# Notebook: a small helical binder on the basic, aromatic face of YncB

A surface rich in arginine, lysine and histidine seems to invite acidic partners, but this one also carries exposed aromatic rings, which favor close nonpolar contact. A binder here has to satisfy both demands within a few helical turns, and a side chain that suits one neighbor may offend the next.

The target is endonuclease YncB, a member of the thermonuclease family from Betaproteobacteria; the sequence used may be one domain of it. The binder is an 88-residue minibinder. All structures and binding outcomes described here are computational predictions, and only experiments could confirm them.

Target sequence: MPHFNSALKFTLGALCVLYLSAAQAASFSGKVVGIADGDTLTVLTASKKQHRIRLAEIDAPENAQPFGSKSKQSFSDLCFGKEAEITPLVRDRYQRIVARVKCAGVDVNSEQVNRGMAWVYRRYAKDHDLYVLEHGAKAEKRGLWADSSPTPPWQWRKNSNVRQV

Starting binder sequence: NEEEERMASIIFLASILEELQDMKEAGDLDEEALLFMLSMGLGDLEERAEESPLSELEKEFVEKFKEFARYFGEKTGNPEFEELLEEN

The predicted pose of the binder on its target:
């Protein structure tokens, strides 16, 4: 590939990315009024709109999966009834906002992984820090890693023919 | 620091290779996921190679990612997998 006018090519690409990123990355906040499972919550904004939020880059055990109730309880302890700051990335096919989330200042995407309450969603996740936290959780046998052979939720869904949540 | 970042990259790459191996063993041919993981792994290693010579472990990872790209390219018939093997 010729390395000629990288500034022009980079500027065109950067402008598109910056525009889309700014529009998608605008943070908003709300009170957490629902916890569906270990990686899905509902916030109520000041404008009285409810938003269903899916934590980006992690995958928690399903409610029916082993450790699912403990993962959900951990997320509830972190978030329920508290103010959440939502940094949206995309919407998924279920119209959920896929986001990084802080509850009362805590990065809950990271904290669920750190506690061993969720997997890094390896098929979609690029944040190296999440992988480091998961590695530490495995080494310390925290949460779901106390099981020597836990099943990833994406595999559980496939084996159980469960609709993706 | 640079050593922490290198270790984080190694942990990331190893985790991705593990998932690729699991998918191969399960016969899971989710092409979008496979292409994403291969692109991320090879891209991470390309960036590191631009900064400094790859370690022997990192070179082994490059070869493993290339093996997976060839394998899934053959299994799926999708030419995008071979496109990942091409260098500019």
């Amino acid at each position: 590939m010729p390395h000629f006018n990288s500034a022009l090519k980079f500027t065109l690409g950067a402008l598109c990315v910056l525009y889309l990123s700014a529009a998608q990355a605008a943070s908003f906040s709300g009170k957490v009024v629902g916890i569906a499972d270990g990686d899905t919550l509902t916030v109520l904004t000041a404008s009285k709109k409810q938003h269903r939020i899916r934590l980006a880059e992690i995958d928690a055990p399903e409610n029916a999966q082993p450790f699912g109730s403990k993962s959900k309880q951990s997320f509830s302890d972190l978030c329920f009834g508290k103010e959440a700051e939502i940094t949206p990335l995309v919407r998924d096919r279920y119209q959920r906002i896929v986001a990084r989330v802080k509850c009362a200042g805590v990065d809950v995407n990271s904290e669920q992984v750190n506690r061993g309450m969720a997997w890094v969603y390896r098929r979609y996740a690029k944040d190296h820090d999440l992988y480091v936290l998961e590695h530490g959780a495995k080494a310390e046998k925290r949460g779901l890693w106390a099981d020597s052979s836990p099943t990833p939720p994406w595999q559980w869904r496939k084996n159980s023919n469960v609709r993706q949540v | 620091n640079e050593e922490e970042e290198r270790m984080a990259s190694i942990i990331f790459l190893a985790s991705i290779l593990e998932e690729l191996q699991d998918m191969k063993e399960a016969g899971d041919l989710d092409e979008e996921a496979l292409l994403f993981m291969l692109s991320m792994g090879l891209g991470d290693l390309e960036e590191r190679a631009e900064e400094s010579p790859l370690s022997e472990l990192e070179k082994e990872f490059v070869e493993k990612f290339k093996e997976f790209a060839r394998y899934f390219g053959e299994k799926t018939g999708n030419p995008e997998f071979e496109e990942l093997l091409e260098e500019n």

In the starting model, two binder helices covered the site. From helix 1, I11, F12, S15 and I16 lay along target residues H128, Y131 and H135, while E19 formed salt bridges with target R122 and R123. From helix 2, A33, F36, M37 and M40 covered the target stretch from R123 to K126. Between the helices, binder D28 paired with target R123 and K158. Each step below altered the working design, meaning the best design so far, and a change was carried forward only if its computed binding was superior.

## Helix 1 beside Y131 and the arginines

The first step was the mutation S15D. S15 sits mid-helix 1, where its small side chain rested against target Y131. Computed binding went down by a large margin, and the working design was kept. The model no longer settled on a placement for D15. A likely reason is that a full negative charge is poorly suited to a tight spot against an aromatic ring.

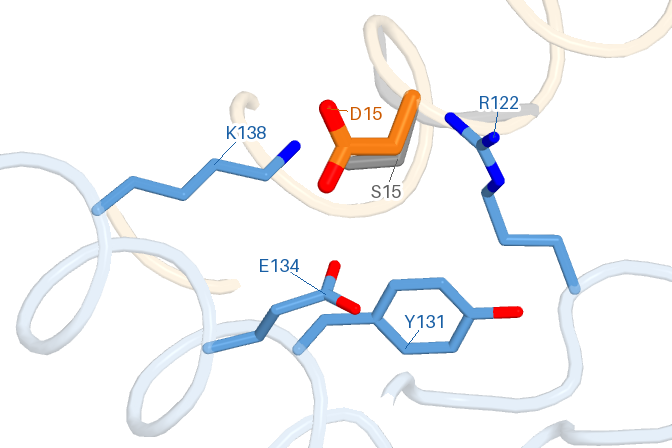
S15D laid onto the earlier design's pose, near target R122, Y131, E134 and K138, with the old side chain in gray, the new one in orange and target residues in blue. Dashes in these pictures mark polar contacts in a single prediction; a bond that most other predictions lack is treated as absent in the text.

One turn earlier on the same helix, F12 lay against target H128 and Y131. The next mutation, F12Y, added a hydroxyl to its ring. This variant was superior by the score and became the working design. Y12 kept both neighbors while the pose shifted slightly around it. Tyrosine retains the aromatic face and adds some polarity, which may suit a site that mixes rings with basic groups.

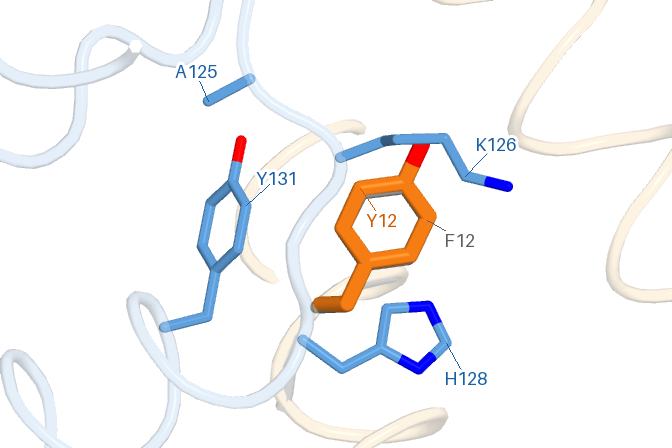
F12Y beside target A125, K126, H128 and Y131.

Position 15 came up again as S15E, which placed a longer acid where serine touched target Y131. The change was predicted to weaken binding greatly, so Y12 and S15 both stayed. Again no reliable placement emerged. Glutamate shares its charge with aspartate and is bulkier still, so the same inference holds: this contact seems to want something small and uncharged.

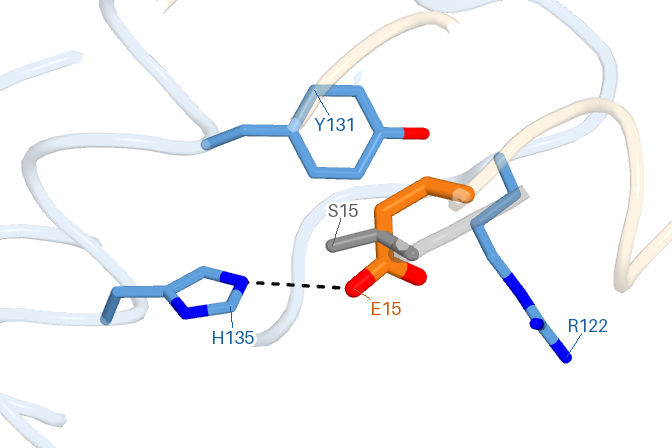
S15E near target R122, Y131 and H135.

Then two mutations were made together, I16W and E19W. I16 had touched target R122 and Y131, and E19 had held R122 and R123 through salt bridges. Computed binding fell sharply, and the double mutant was dropped. Neither tryptophan had a dependable position in the model. Losing the negative charge opposite two arginines probably hurt, but the added bulk at 16 could also be to blame, and the pair cannot be separated.

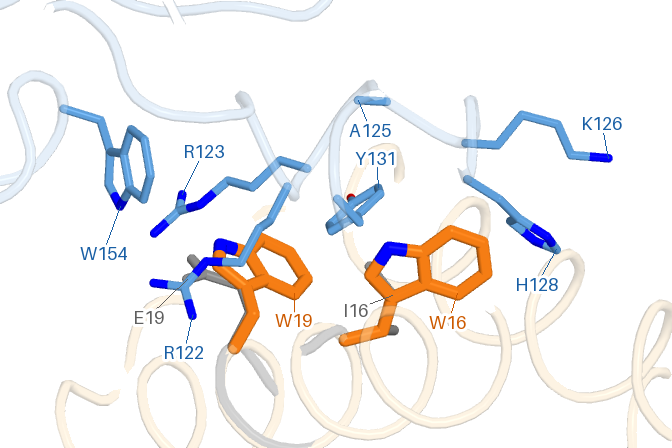
I16W and E19W laid onto the earlier design's pose, around target R122, R123, A125, K126, H128, Y131 and W154.

## Helix 2 over R123 to H128

Attention moved to helix 2 with A33P and G43A. A33 touched target R123; G43 had no steady contact with the target. The pair was predicted to strengthen binding, and both mutations entered the working design. P33 now reached target Y124 as well as R123, whereas I16 lost its contact with R122 and F36 lost R123. With contacts both gained and lost, the model does not show which mutation helped.

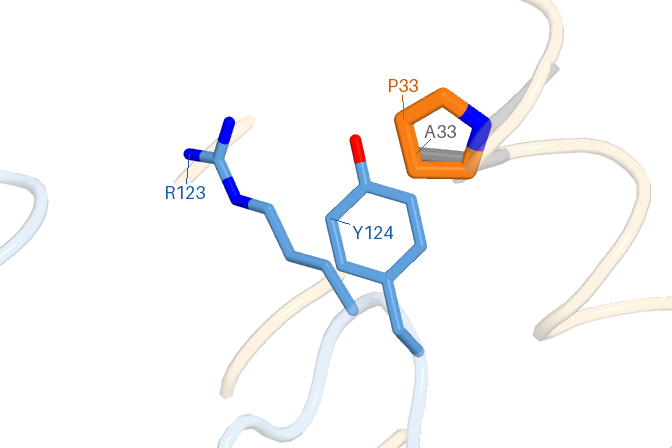
A33P beside target R123 and Y124, with the old binder laid onto the new pose.

The following step put alanine back, as P33A, and added L35Q. P33 was touching target R123 and Y124, while L35 had no steady contact. The score was essentially level, so the working design kept P33 and L35. A33 held only R123; I16 regained R122, and F36 regained R123 and added A125, but M40 lost K126. Proline's advantage therefore looks uncertain, although L35Q may have masked a difference.

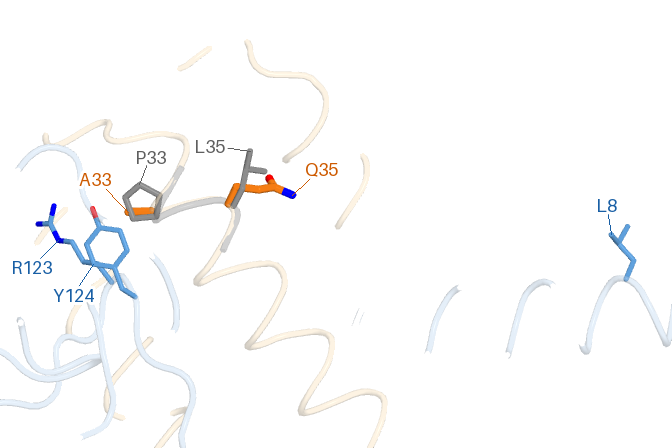
P33A and L35Q, with target L8, R123 and Y124 drawn.

Next came L35F with D44E. L35 still faced no target residue, while D44, further along helix 2, was hydrogen-bonded to target H128. Predicted binding hardly moved, and the pair was not carried forward. E44 kept the hydrogen bond, and binder A8 came into contact with H128 as the pose shifted. Glutamate has the same charge as aspartate, which may be why the exchange was tolerated.

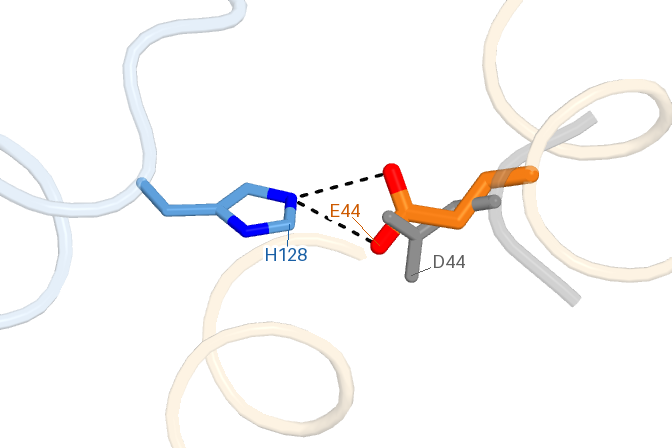
D44E beside target H128.

## Helix 1, the loop and the aromatic contacts

Back on helix 1, S15R and E19I were tried together. S15 still lay against target Y131; E19 now touched R122, R123 and W154 and kept its salt bridges to both arginines. The result was far inferior by the score, and the working design was unchanged. Neither new side chain was placed with confidence. The variant lost an acid facing two arginines and put a large charged group at 15; either could plausibly be costly.

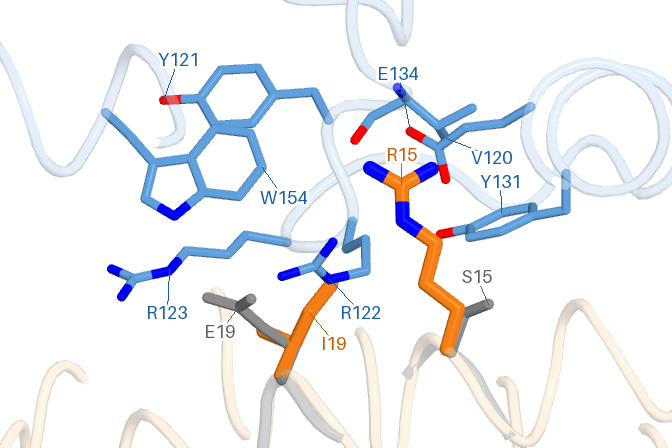
S15R and E19I laid onto the earlier design's pose, near target V120, Y121, R122, R123, Y131, E134 and W154.

A8N and D30I changed two residues at the margins. A8, near the start of helix 1, made only slight contact with target H128 and V132, and D30, in the loop between the helices, just grazed Y124. The pair was predicted to weaken binding severely and was discarded. N8 sat more firmly against V132, while I30 made a faint contact with R123. These contacts do not explain so large a loss.

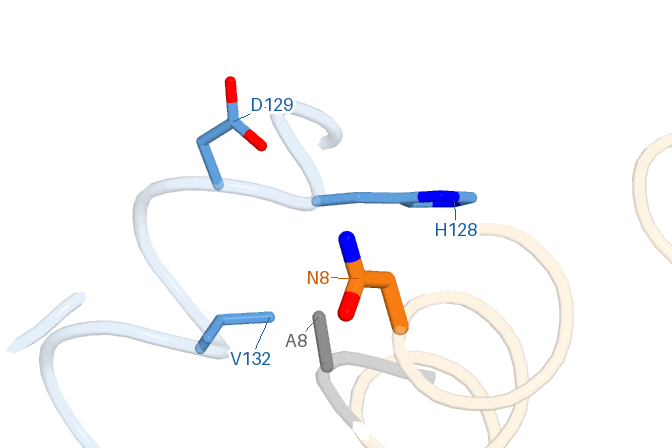
A8N near target H128, D129 and V132.

On helix 2, F36L and M37E were introduced together. F36 was covering target Y124 and K126, and M37 lay on R123. Computed binding dropped heavily, and both original residues were retained. The model gave neither replacement a trustworthy position. Leucine removes an aromatic ring and glutamate replaces a nonpolar surface with charge, so either might matter. Even so, an acid close to an arginine was not enough to rescue the pair.

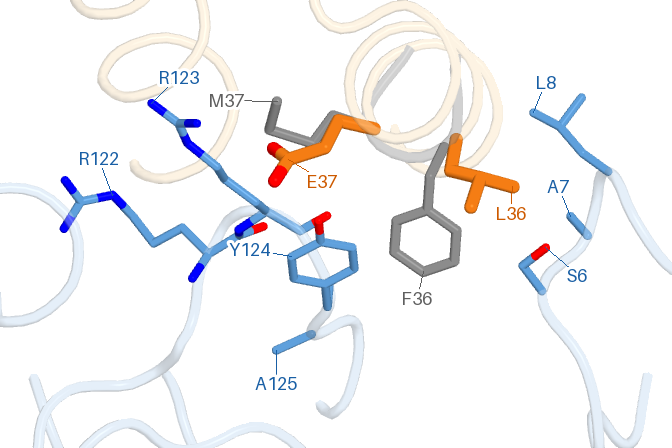
F36L and M37E laid onto the earlier design's pose, near target S6, A7, L8, R122, R123, Y124 and A125.

Y12D was combined with E80A. Y12 by now touched target K126, H128 and Y131; E80, on helix 4, had no steady contact. The double mutant was much inferior by the score, leaving Y12 and E80 in place. D12 had no dependable pose. The loss of the ring among these three residues is the likelier cause, though E80A was not tested alone.

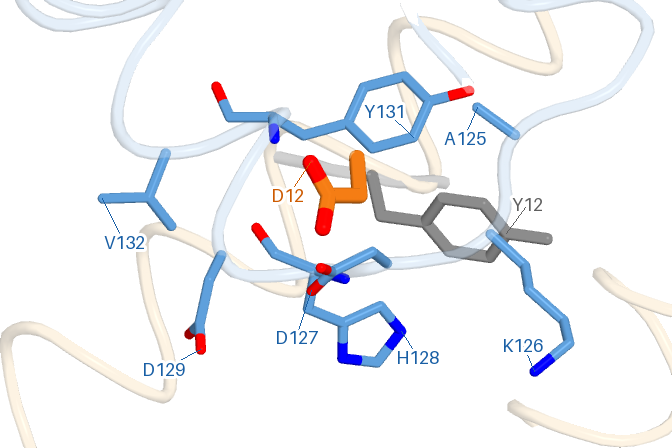
Y12D laid onto the earlier design's pose, near target A125, K126, D127, H128, D129, Y131 and V132.

S15E returned, this time with F61M. S15 was still against target Y131, and F61, on helix 3, had no steady target contact. Once more the prediction was a large loss of binding, and the pair was rejected. No convincing placement appeared for either residue. The result agrees with S15E alone, so charge and bulk at 15 remain the simplest explanation, while the effect of F61M is unknown.

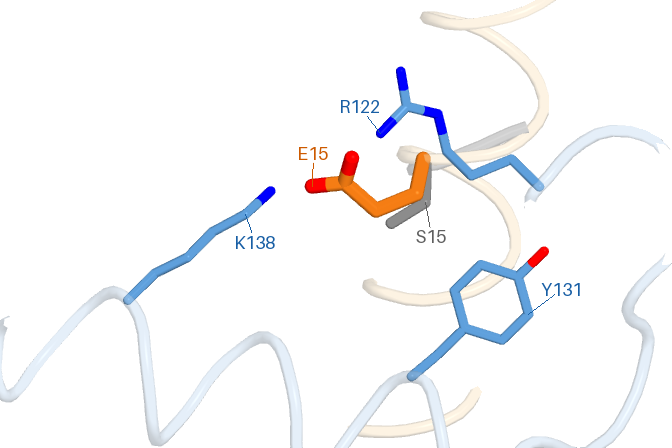
S15E laid onto the earlier design's pose, near target R122, Y131 and K138.

I11Q was made by itself. I11 sits one residue before Y12 on helix 1, with its nonpolar side chain against target Y131 and H135. Computed binding went down steeply, and I11 was retained. Q11 could not be placed with confidence. Glutamine is of broadly similar size but polar, so the likely loss is the nonpolar contact with the two target rings.

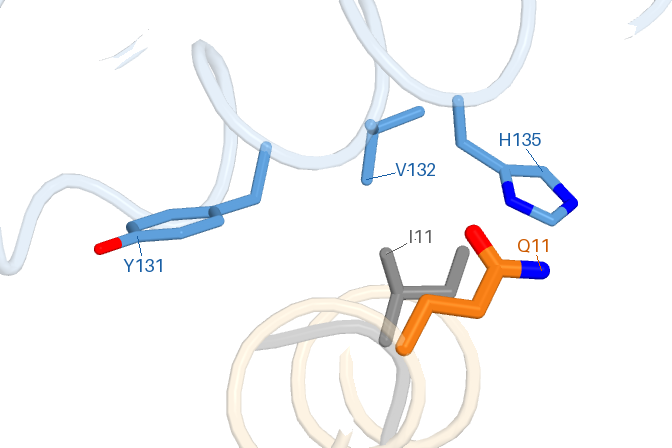
I11Q laid onto the earlier design's pose, near target Y131, V132 and H135.

## From H128 across to Q155

L35I and E80L paired two positions without steady target contacts, one on helix 2 and one on helix 4. The variant was plainly inferior by the score, and the working design stood. Neither new residue met the target, but the pose shifted and M40 lost its contact with target K126. That lost contact may contribute; the model does not say which mutation caused the shift.

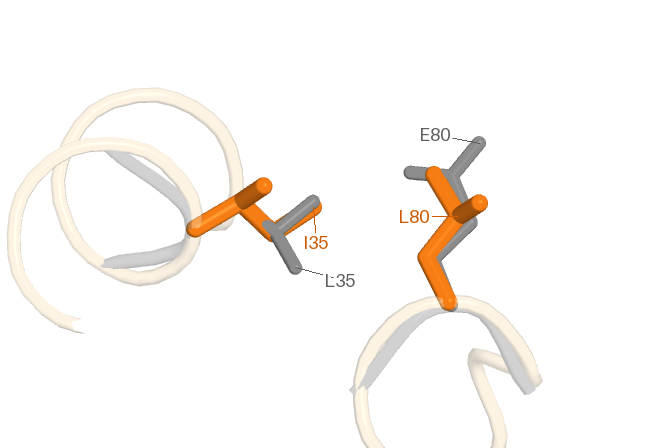
L35I and E80L, with the old binder laid onto the new pose and no target residue close enough to be drawn.

D44T tested the hydrogen bond to target H128 on its own. Threonine is polar but carries no charge. It was predicted to weaken binding greatly, and D44 remained. The model lost its confident placement of the residue. Since glutamate had been tolerated here, the negative charge facing a histidine, which can itself be positively charged, is a reasonable explanation.

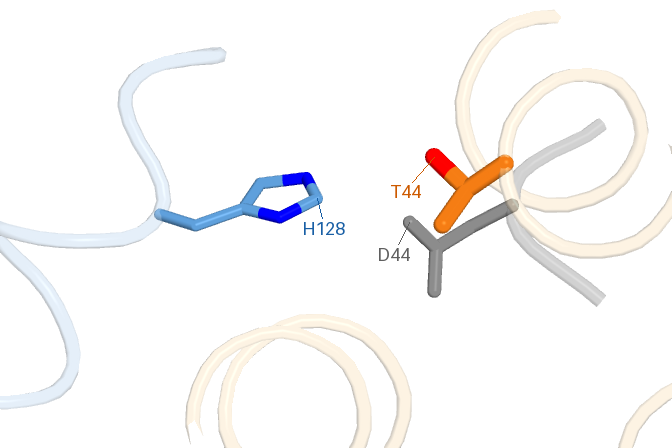
D44T beside target H128.

The last step joined I16V and D22Y, both on helix 1. I16 was touching target Y131, and D22 formed a salt bridge with R122. The pair was superior by the score and was carried forward. V16 made only light contact with R122 and Y131, while Y22 lay against Q155. E19 gained a hydrogen bond to Q155, A8 met H128, and F36 regained R123. The broader contact may outweigh the lost salt bridge, but credit cannot be divided between the mutations.

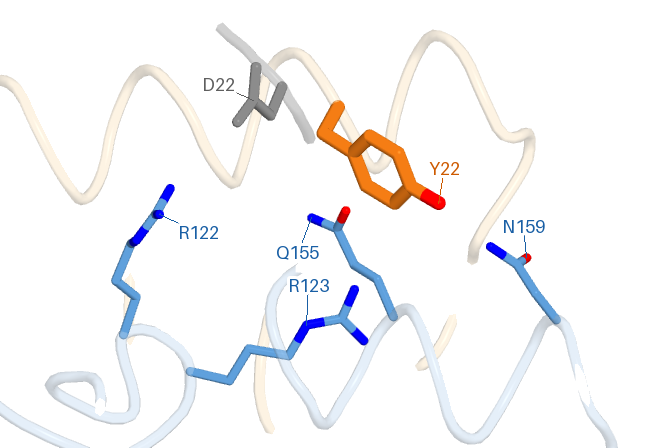
D22Y near target R122, R123, Q155 and N159.

## The assembled interface

The best design overall was this last one, carrying F12Y, I16V, D22Y, A33P and G43A. Its predicted binding was far stronger than that of the starting design, and its modelled interface was confident.

Final binder sequence: NEEEERMASIIYLASVLEELQYMKEAGDLDEEPLLFMLSMGLADLEERAEESPLSELEKEFVEKFKEFARYFGEKTGNPEFEELLEEN

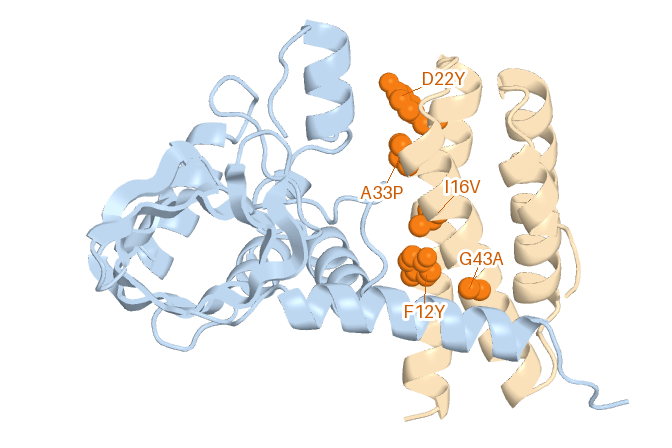
The whole final complex, with the target in pale blue, the binder in pale orange and the side chains that differ from the start as orange spheres.

## What this target wants from a binder

The predictions favor a helix 1 that offers a nonpolar side chain at 11, an aromatic one at 12 and a small, uncharged one at 15, all facing target Y131 and its neighbors. The evidence is firmest at 11 and 15, where single mutations to polar or acidic residues were very costly. At 12, tyrosine surpassed phenylalanine in a direct comparison, while aspartate failed alongside a second change.

Next to target R122 and R123, an acid at 19 looks valuable: both variants lacking it lost heavily, though each carried another mutation. Valine at 16 and tyrosine at 22 are favored only as a pair. In the best model, D28 also forms salt bridges with target R123 and K158, but it was never varied.

On helix 2, F36 and M37 cover the stretch from R122 to K126, and replacing them together was costly. Position 44 favors an acid facing H128; aspartate and glutamate both kept the hydrogen bond, whereas threonine alone was much worse. The separate values of P33 and A43 remain unsettled.

What the predictions advise against is charge at 15, polarity at 11 and loss of the acid at 44. The broader lesson is that a basic surface does not reward negative charge everywhere: acids are favored at particular positions facing basic residues, while the target's rings call for nonpolar and aromatic cover.